# Reading a minibinder interface on UDP-glucose 6-dehydrogenase

The target, Brachyspira UDP-glucose 6-dehydrogenase (possibly a single domain of it): MMKKICIVGYGYVGKAFYEFFKSYNHYEVFAYDNSKEIQEKYPFVKKDSNILNSVDLVVVCVPTPSKDDGSADISFIEDILSRIKNKILVLIKSTIPPNTTNNLSKTYSHLRLVFSPEYIGESNYNLPYPYNFNQEVIKTPYFIFGGNLEDTTEIVDIFTKIAGPEKNIYKRQA

The starting 77-residue minibinder: GPDDMDEILELLKEFLEEQPAEGKTSIEIMERAKKYVEELKKRFPGYDIVLKELPRSSSSDDPDDVDFAVVVRPKPQ

Structure prediction before any mutation:
């Protein structure tokens, strides 16, 4: 059976991961975003969070905006995690403040959480000609994953199958 | 302590983002990351920090084009 991956948050980072996983024919890829603007602009984006409980991997790319005191607001992350009832592997790509990984792991101990710092900040704009923009997000030569042994092993395996994209071997037939 | 995961992830992110763009290859970045991982292992003995080379397709012409992952795992109690 083909693994199912859902990207949560269809902004710059989420779009890059969506296209990255979608470029391989080994995965069935979904996107979820609760923003009405995003849902209207991209009809394929799921509106119902039920998909989060029926995939093999959830990738969380939601914003963590600054609060007035300079700390990060993780309420969007917490909202997503609260909707996942099943024991699902979840990769947190959103930026998180210090002392947060342990608290999230304790609060959502039913989930298999893996943390991976975001590579691109919110200050980036759409470029006038976005050639390879999404590819640039993924083309760094490294990934960083934090979590327990079993979960990080599975994440590495998922990324290993798509690391180092071949020139033509897995191009989508579009 | 139990909150060190966040610190290790941020230190790794800072280190890798600060690697100069002055013509360094991904192999050079990986070799410097290996050294830094050994420093982090000493600083955070409660964690198993491992650098793994990721397989690449043989279709690449660029011998300097490598991928790797740094995995940060708390050690069993």
């Amino acid at each position: 059976m083909m693994k199912k991956i859902c990207i949560v948050g269809y902004g710059y980072v989420g779009k890059a991961f969506y296209e990255f996983f979608k470029s391989y024919n080994h995965y069935e890829v979904f996107a979820y975003d609760n923003s009405k603007e995003i849902q209207e602009k991209y009809p394929f984006v799921k509106k119902d969070s039920n998909i989060l409980n029926s995939v093999d991997l959830v990738v969380v790319c939601v914003p963590t905006p600054s609060k007035d005191d300079g700390s990060a607001d993780i309420s969007f992350i917490e909202d997503i995690l609260s909707r996942i009832k099943n024991k699902i592997l979840v990769l947190i790509k959103s930026t998180i403040p210090p002392n947060t990984t342990n608290n999230l792991s304790k609060t959502y101990s039913h989930l298999r959480l893996v943390f991976s710092p975001e590579y691109i900040g919110e200050s980036n704009y759409n470029l006038p000609y976005p050639y390879n923009f999404n590819q640039e997000v993924i083309k760094t030569p490294y990934f960083i994953f934090g979590g327990n042994l079993e979960d990080t092993t599975e994440i590495v395996d998922i990324f290993t199958k798509i690391a180092g994209p071949e020139k033509n071997i897995y191009k989508r037939q579009a | 302590g139990p909150d060190d995961m966040d610190e290790i992830l941020e230190l790794l992110k800072e280190f890798l983002e600060e690697q100069p763009a002055e013509g360094k290859t991904s192999i050079e970045i990986m070799e410097r990351a290996k050294k830094y991982v050994e420093e982090l292992k000493k600083r955070f003995p409660g964690y198993d920090i491992v650098l793994k080379e990721l397989p690449r397709s043989s279709s690449s012409d660029d011998p300097d084009d490598v991928d790797f992952a740094v995995v940060v795992r708390p050690k069993p109690q």

The binder's strand 2 pairs with the target's backbone from P141 to G147, while its helix 1 lies across target T101, P117, Y142 and I144. All structures and outcomes here are computed predictions for this interface, not measurements. Each mutant is compared with the baseline, the best design so far. Edited residues are always the binder's, and the partners they touch are the target's.

## Strand 2 and the loop before it

What does S57N do to a loop serine with no lasting partner? It is predicted to be harmless, and the baseline stays. Asparagine finds no partner either, so the polar swap seems to add nothing.

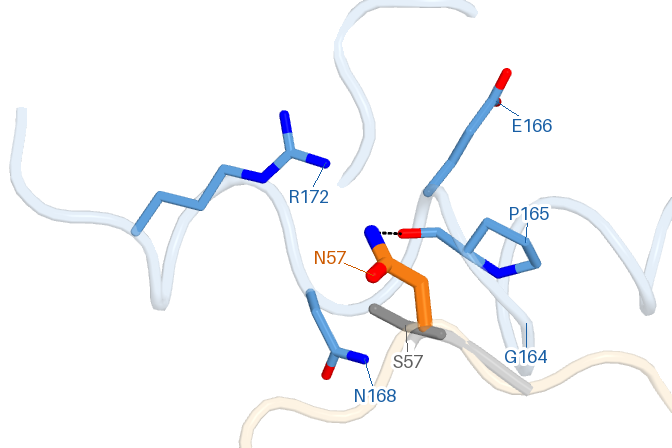
S57N near target G164, P165 and N168, with the old side chain gray, the new one orange and target residues blue. In every panel, a dashed line is a polar contact in that particular model; some don't hold up in repeat predictions, and the text doesn't count them.

What about R73Y, where arginine rests against N148 and L149 at the end of strand 2? Computed binding goes up, and Y73 joins the baseline. Tyrosine keeps the same partners. Its ring may cover the nonpolar L149 better than a flexible, charged side chain does.

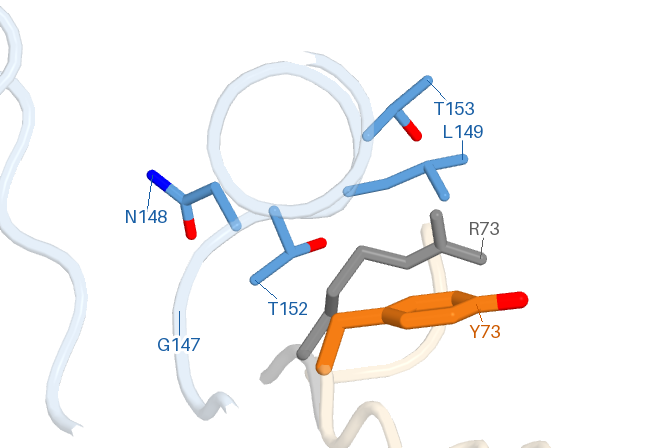
R73Y beside target N148, L149 and T152.

## Helix 1, the strand and the flanking loops

How do D3T, M5N and V72N fare together? D3 touches N99 and hydrogen-bonds to T101 and N102, M5 lies against T101 and G146, and V72 pairs with the F145 and G147 backbone. Computed binding goes down sharply, and the mutant is dropped. T3 only grazes N99 and N102, N5 trades packing for a hydrogen bond to T101, and N72 still pairs. Placing polar amides at two hydrophobic positions is a plausible cause, though no edit is isolated.

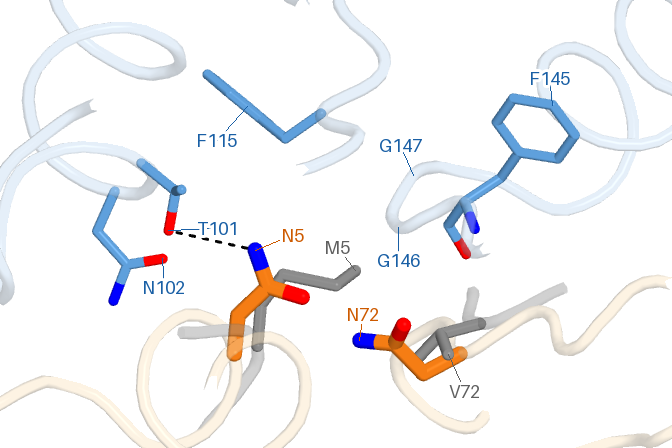
V72N and M5N near target T101, F145 and G146.

What follows from D6H, P55I and V70L? D6 hydrogen-bonds to the N99–T101 backbone and to T101's side chain, P55 touches T160, G164 and I169, and V70 pairs with F143 and F145. The set is predicted to be harmless but is not kept. H6 turns to I96–P98, bonding to I96's backbone, I55 meets A163 and N168, and L70 still pairs. New hydrogen bonds from binder P2 and D3 may help offset those lost.

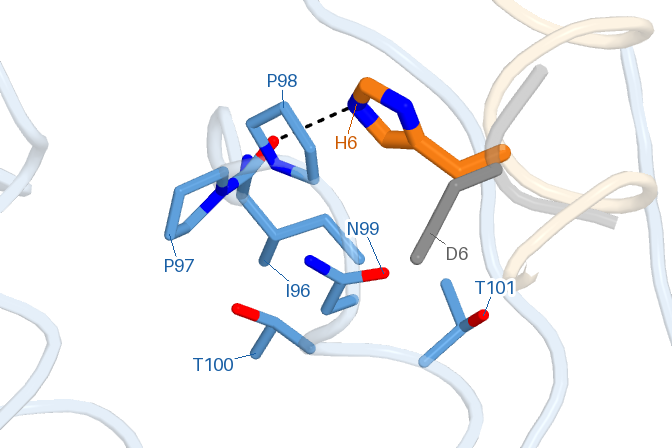
D6H beside the target stretch from I96 to T101.

Does S58Y matter, given that serine only brushes G164 and P165? Computed binding holds level, as does the baseline. The ring merely skims I138 and P165, probably burying little surface.

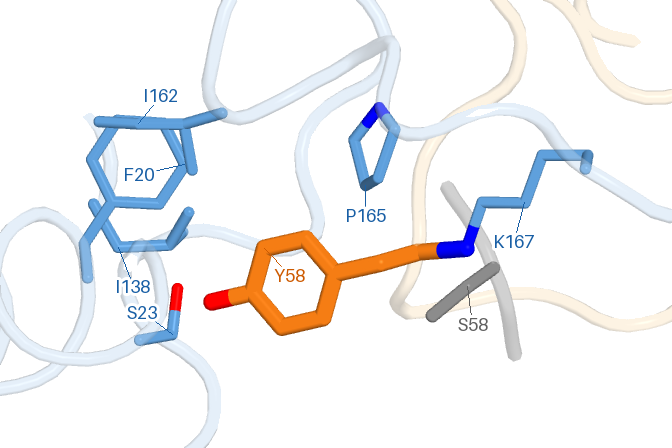
S58Y near target I138 and P165.

What happens with D3T, S59Q and V66I? D3 bonds to T101 and N102, S59 has no regular partner, and V66 touches R172. The mutant is predicted to be harmless and is set aside. T3 touches N99 without those bonds, while Q59 and I66 just reach K171 and P141, respectively. D3's bonds thus look dispensable, which points to M5N or V72N for the earlier fall.

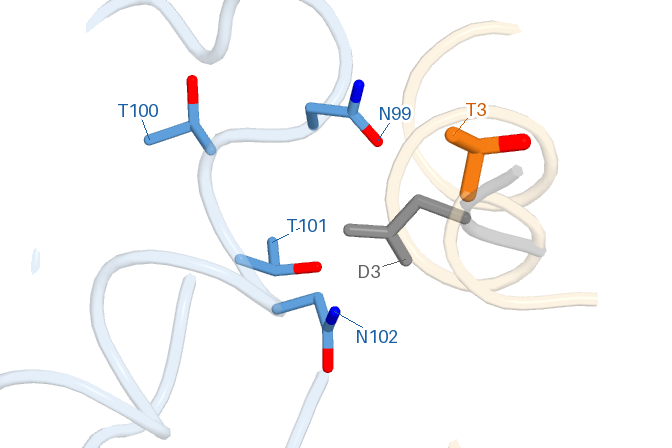
D3T near target N99, T101 and N102.

How does the interface take L9T, I27Q and F68T? L9 touches P117 and G146, I27 has no consistent partner, and F68 lies on P141 and Y142 while pairing with P141 and F143. The combination is predicted to be very harmful and is discarded. The binder settles differently, and its K13 loses P117. T9 touches P117 and I144, Q27 remains unengaged, and T68 keeps its pairing and Y142. Three hydrophobic side chains become polar, which may weaken both the interface and the binder's core.

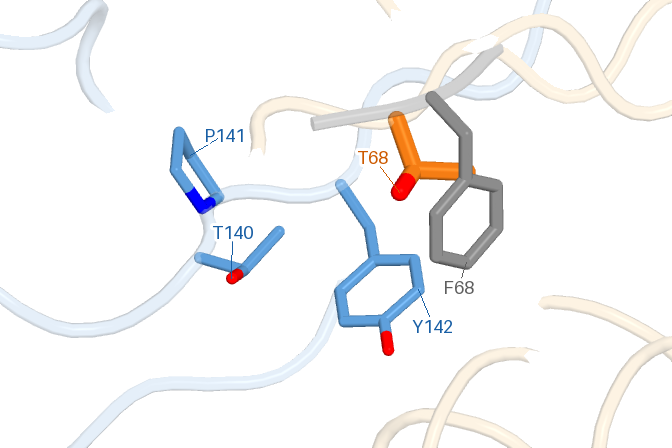
F68T beside target T140, P141 and Y142.

## The loop between the strands

What comes of R56K, S58N and S59E? R56 sits near the similarly charged R172, S58 brushes G164 and P165, and S59 is free. Computed binding hardly moves, so the baseline stands. K56 grazes A163, N58 has no partner, and E59 rests against K171. The charges look better matched, but exposure to water may blunt any benefit.

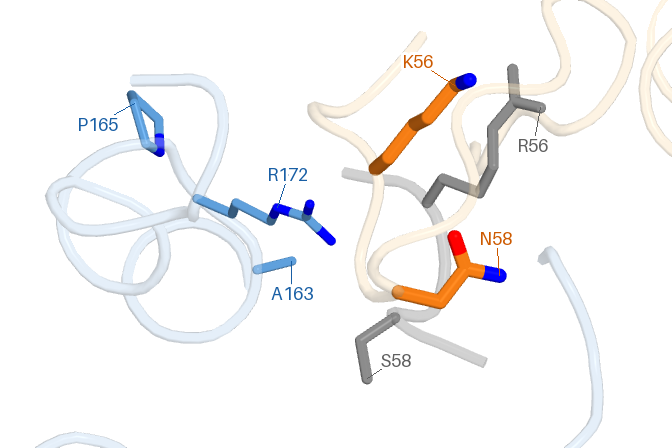
R56K and S58N near target A163, P165 and R172.

And S59A alone, at that unengaged serine? It is predicted to be harmless and is not adopted. Alanine makes only glancing contact with K171, suggesting that this position contributes little.

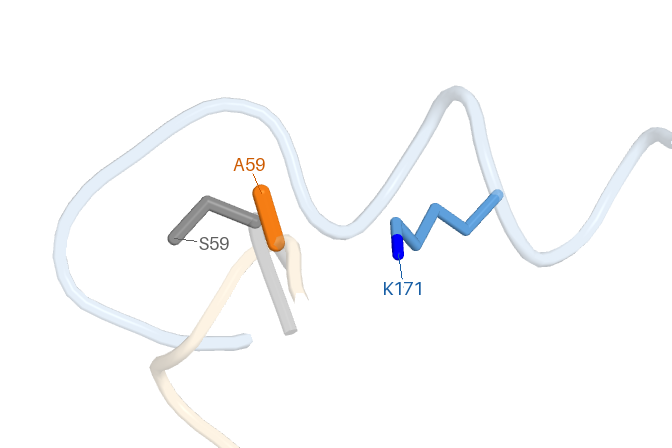
S59A near target K171, with the old binder laid onto the new pose.

Where do D3G, S57F and D67N lead? D3 bonds to T101 and N102, S57 in this baseline makes a backbone hydrogen bond with A163, and D67 skims T140, P141 and A163. Computed binding goes up, and all three edits are carried forward. F57 nestles against F20, F143 and F159, and its backbone bonds to Y24. G3 and N67 make only faint contacts. Burying a ring among target aromatics, which asparagine at 57 did not engage, is the likeliest explanation, although the edits are not separated.

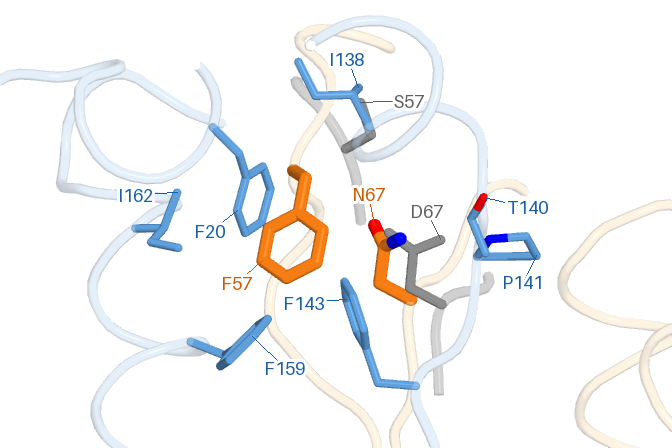
S57F and D67N near target F20, P141, F143 and F159.

What does S58Y do beside F57, where serine now grazes I138 and K167? The edit is predicted to be harmless, leaving the baseline as it is. Tyrosine lies against I138 and K139, perhaps too exposed for the extra contact to count.

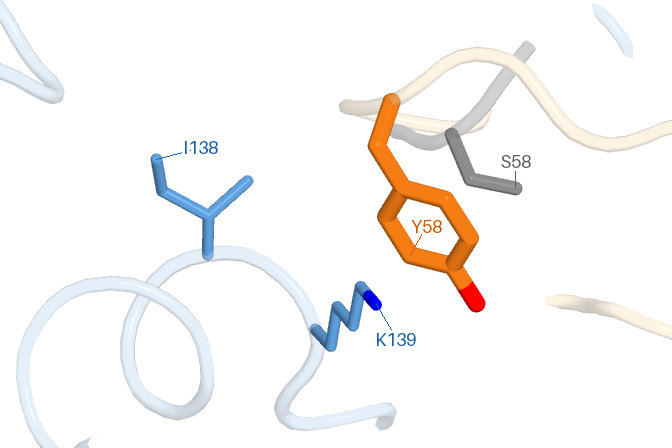
S58Y beside target I138 and K139.

## The helices and the strand pairing

What is the effect of M5L, where methionine covers T101 and G146? Computed binding stays about the same, and M5 remains. Leucine covers the same residues, so either hydrophobic side chain appears to serve.

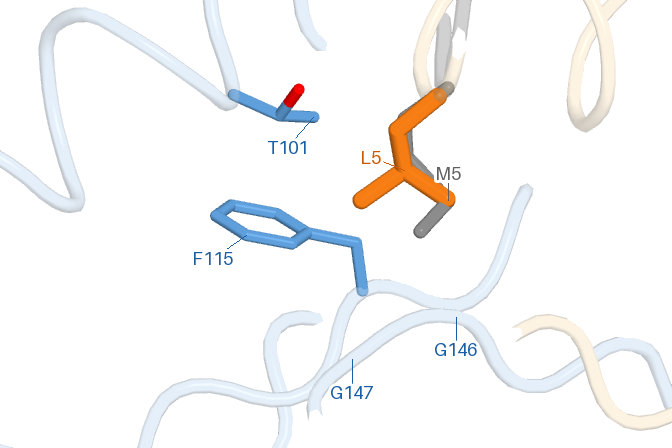
M5L near target T101, F115 and G146.

How about E17A, Y47W and S58Y? E17 brushes Y119 and Y142, Y47 has no target partner, and S58 grazes I138 and K167. Together they are predicted to be harmless, and none is kept. A17 skims Y142, W47 stays out of the interface, and Y58 again meets I138 and K139. These positions seem peripheral.

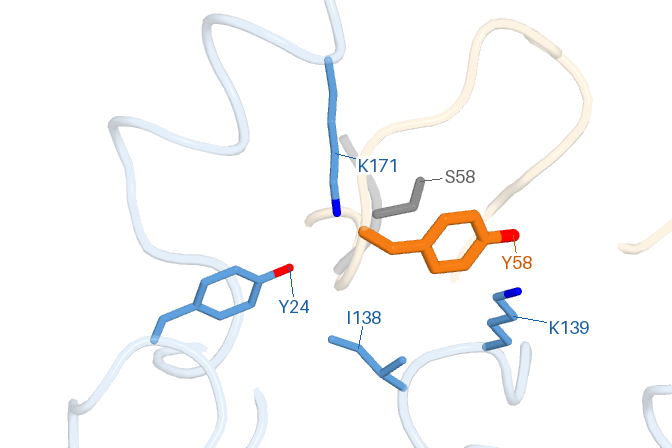
S58Y near target Y24, I138 and K139.

What does V72L change at a residue paired with F145 and G147? Computed binding is essentially unchanged, so valine stays. Leucine preserves the pairing and adds contact with G146. Asparagine also paired, so if it contributed to the earlier fall, its polarity is the likelier reason.

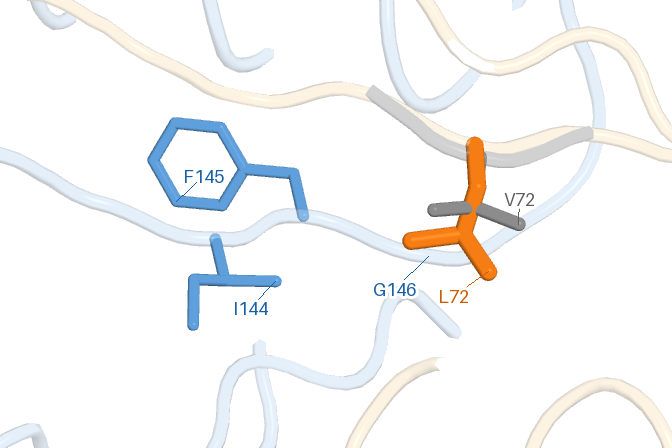
V72L beside target I144, F145 and G146.

What results from D6T, I27Q and F68L? D6 touches P98 and bonds to N99–T101, I27 now touches R172, and F68 lies on Y142 while pairing with P141 and F143. Computed binding goes down, and the baseline is retained. T6 keeps P98 and a bond to T101 but loses the bonds to the target's backbone. Q27 loses R172, L68 keeps its contacts, and binder S26 leaves P141. Because the D6H mutant gave up the same bonds without harm, I27Q and the lost ring at 68 are also suspects.

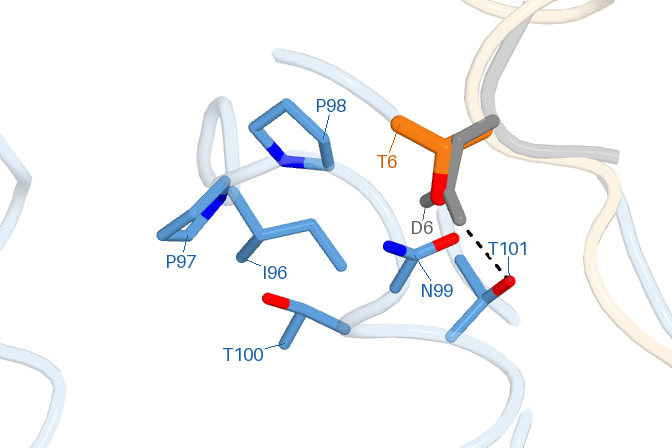
D6T beside target P98, N99, T100 and T101.

How do M5L, T25S and R56K compare? M5 covers T101 and G146, T25 has no partner, and R56 now rests on N168. They are predicted to be harmless and are not carried forward. L5 keeps its partners, S25 stays free, and K56 only brushes A163 and K167. Such conservative swaps probably disturb little.

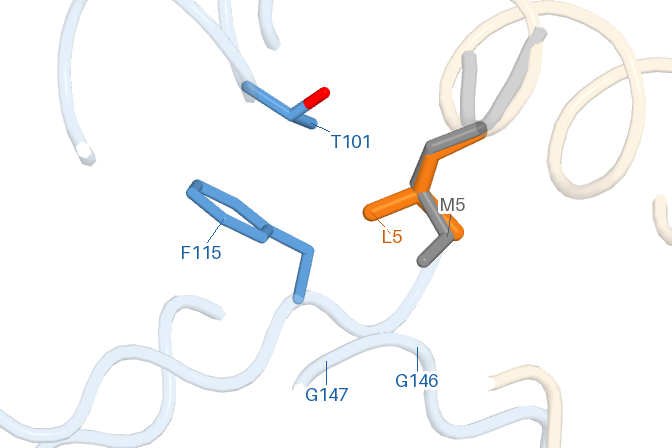
M5L near target T101, G146 and G147.

## What this target wants

The best design carries D3G, S57F, D67N and R73Y, and its computed binding is far above that of the start: GPGDMDEILELLKEFLEEQPAEGKTSIEIMERAKKYVEELKKRFPGYDIVLKELPRFSSSDDPDDVNFAVVVYPKPQ

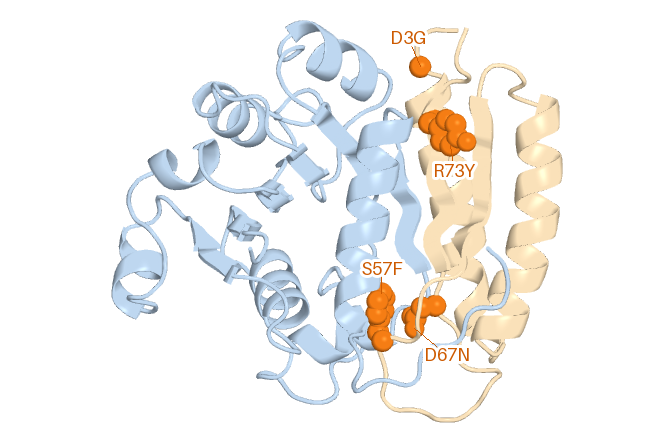
The final complex, with the target pale blue, the binder pale orange and the side chains that differ from the start as orange spheres.

The predictions favor a binder strand that pairs through positions 68, 70 and 72 with target P141–G147. Beside it, they favor hydrophobic side chains on helix 1: methionine or leucine at 5 over T101 and G146, and leucines at 9, 12 and 16 along Y142–G146. Valine or leucine suits 70 and 72. Binder D6 bonds to target N99–T101, though histidine is tolerated alongside other edits.

Aromatic rings are favored at 73, against target L149, and apparently at 57, among target F20, F143 and F159. Added contact at binder positions 58 and 59 brings no predicted gain.

The predictions argue against polar replacements at binder positions 5, 9, 27, 68 and 72, and for keeping F68's ring, although these warnings all come from combined edits. Backbone pairing survives even in the mutants with the weakest computed binding, so it appears to need nonpolar packing around it.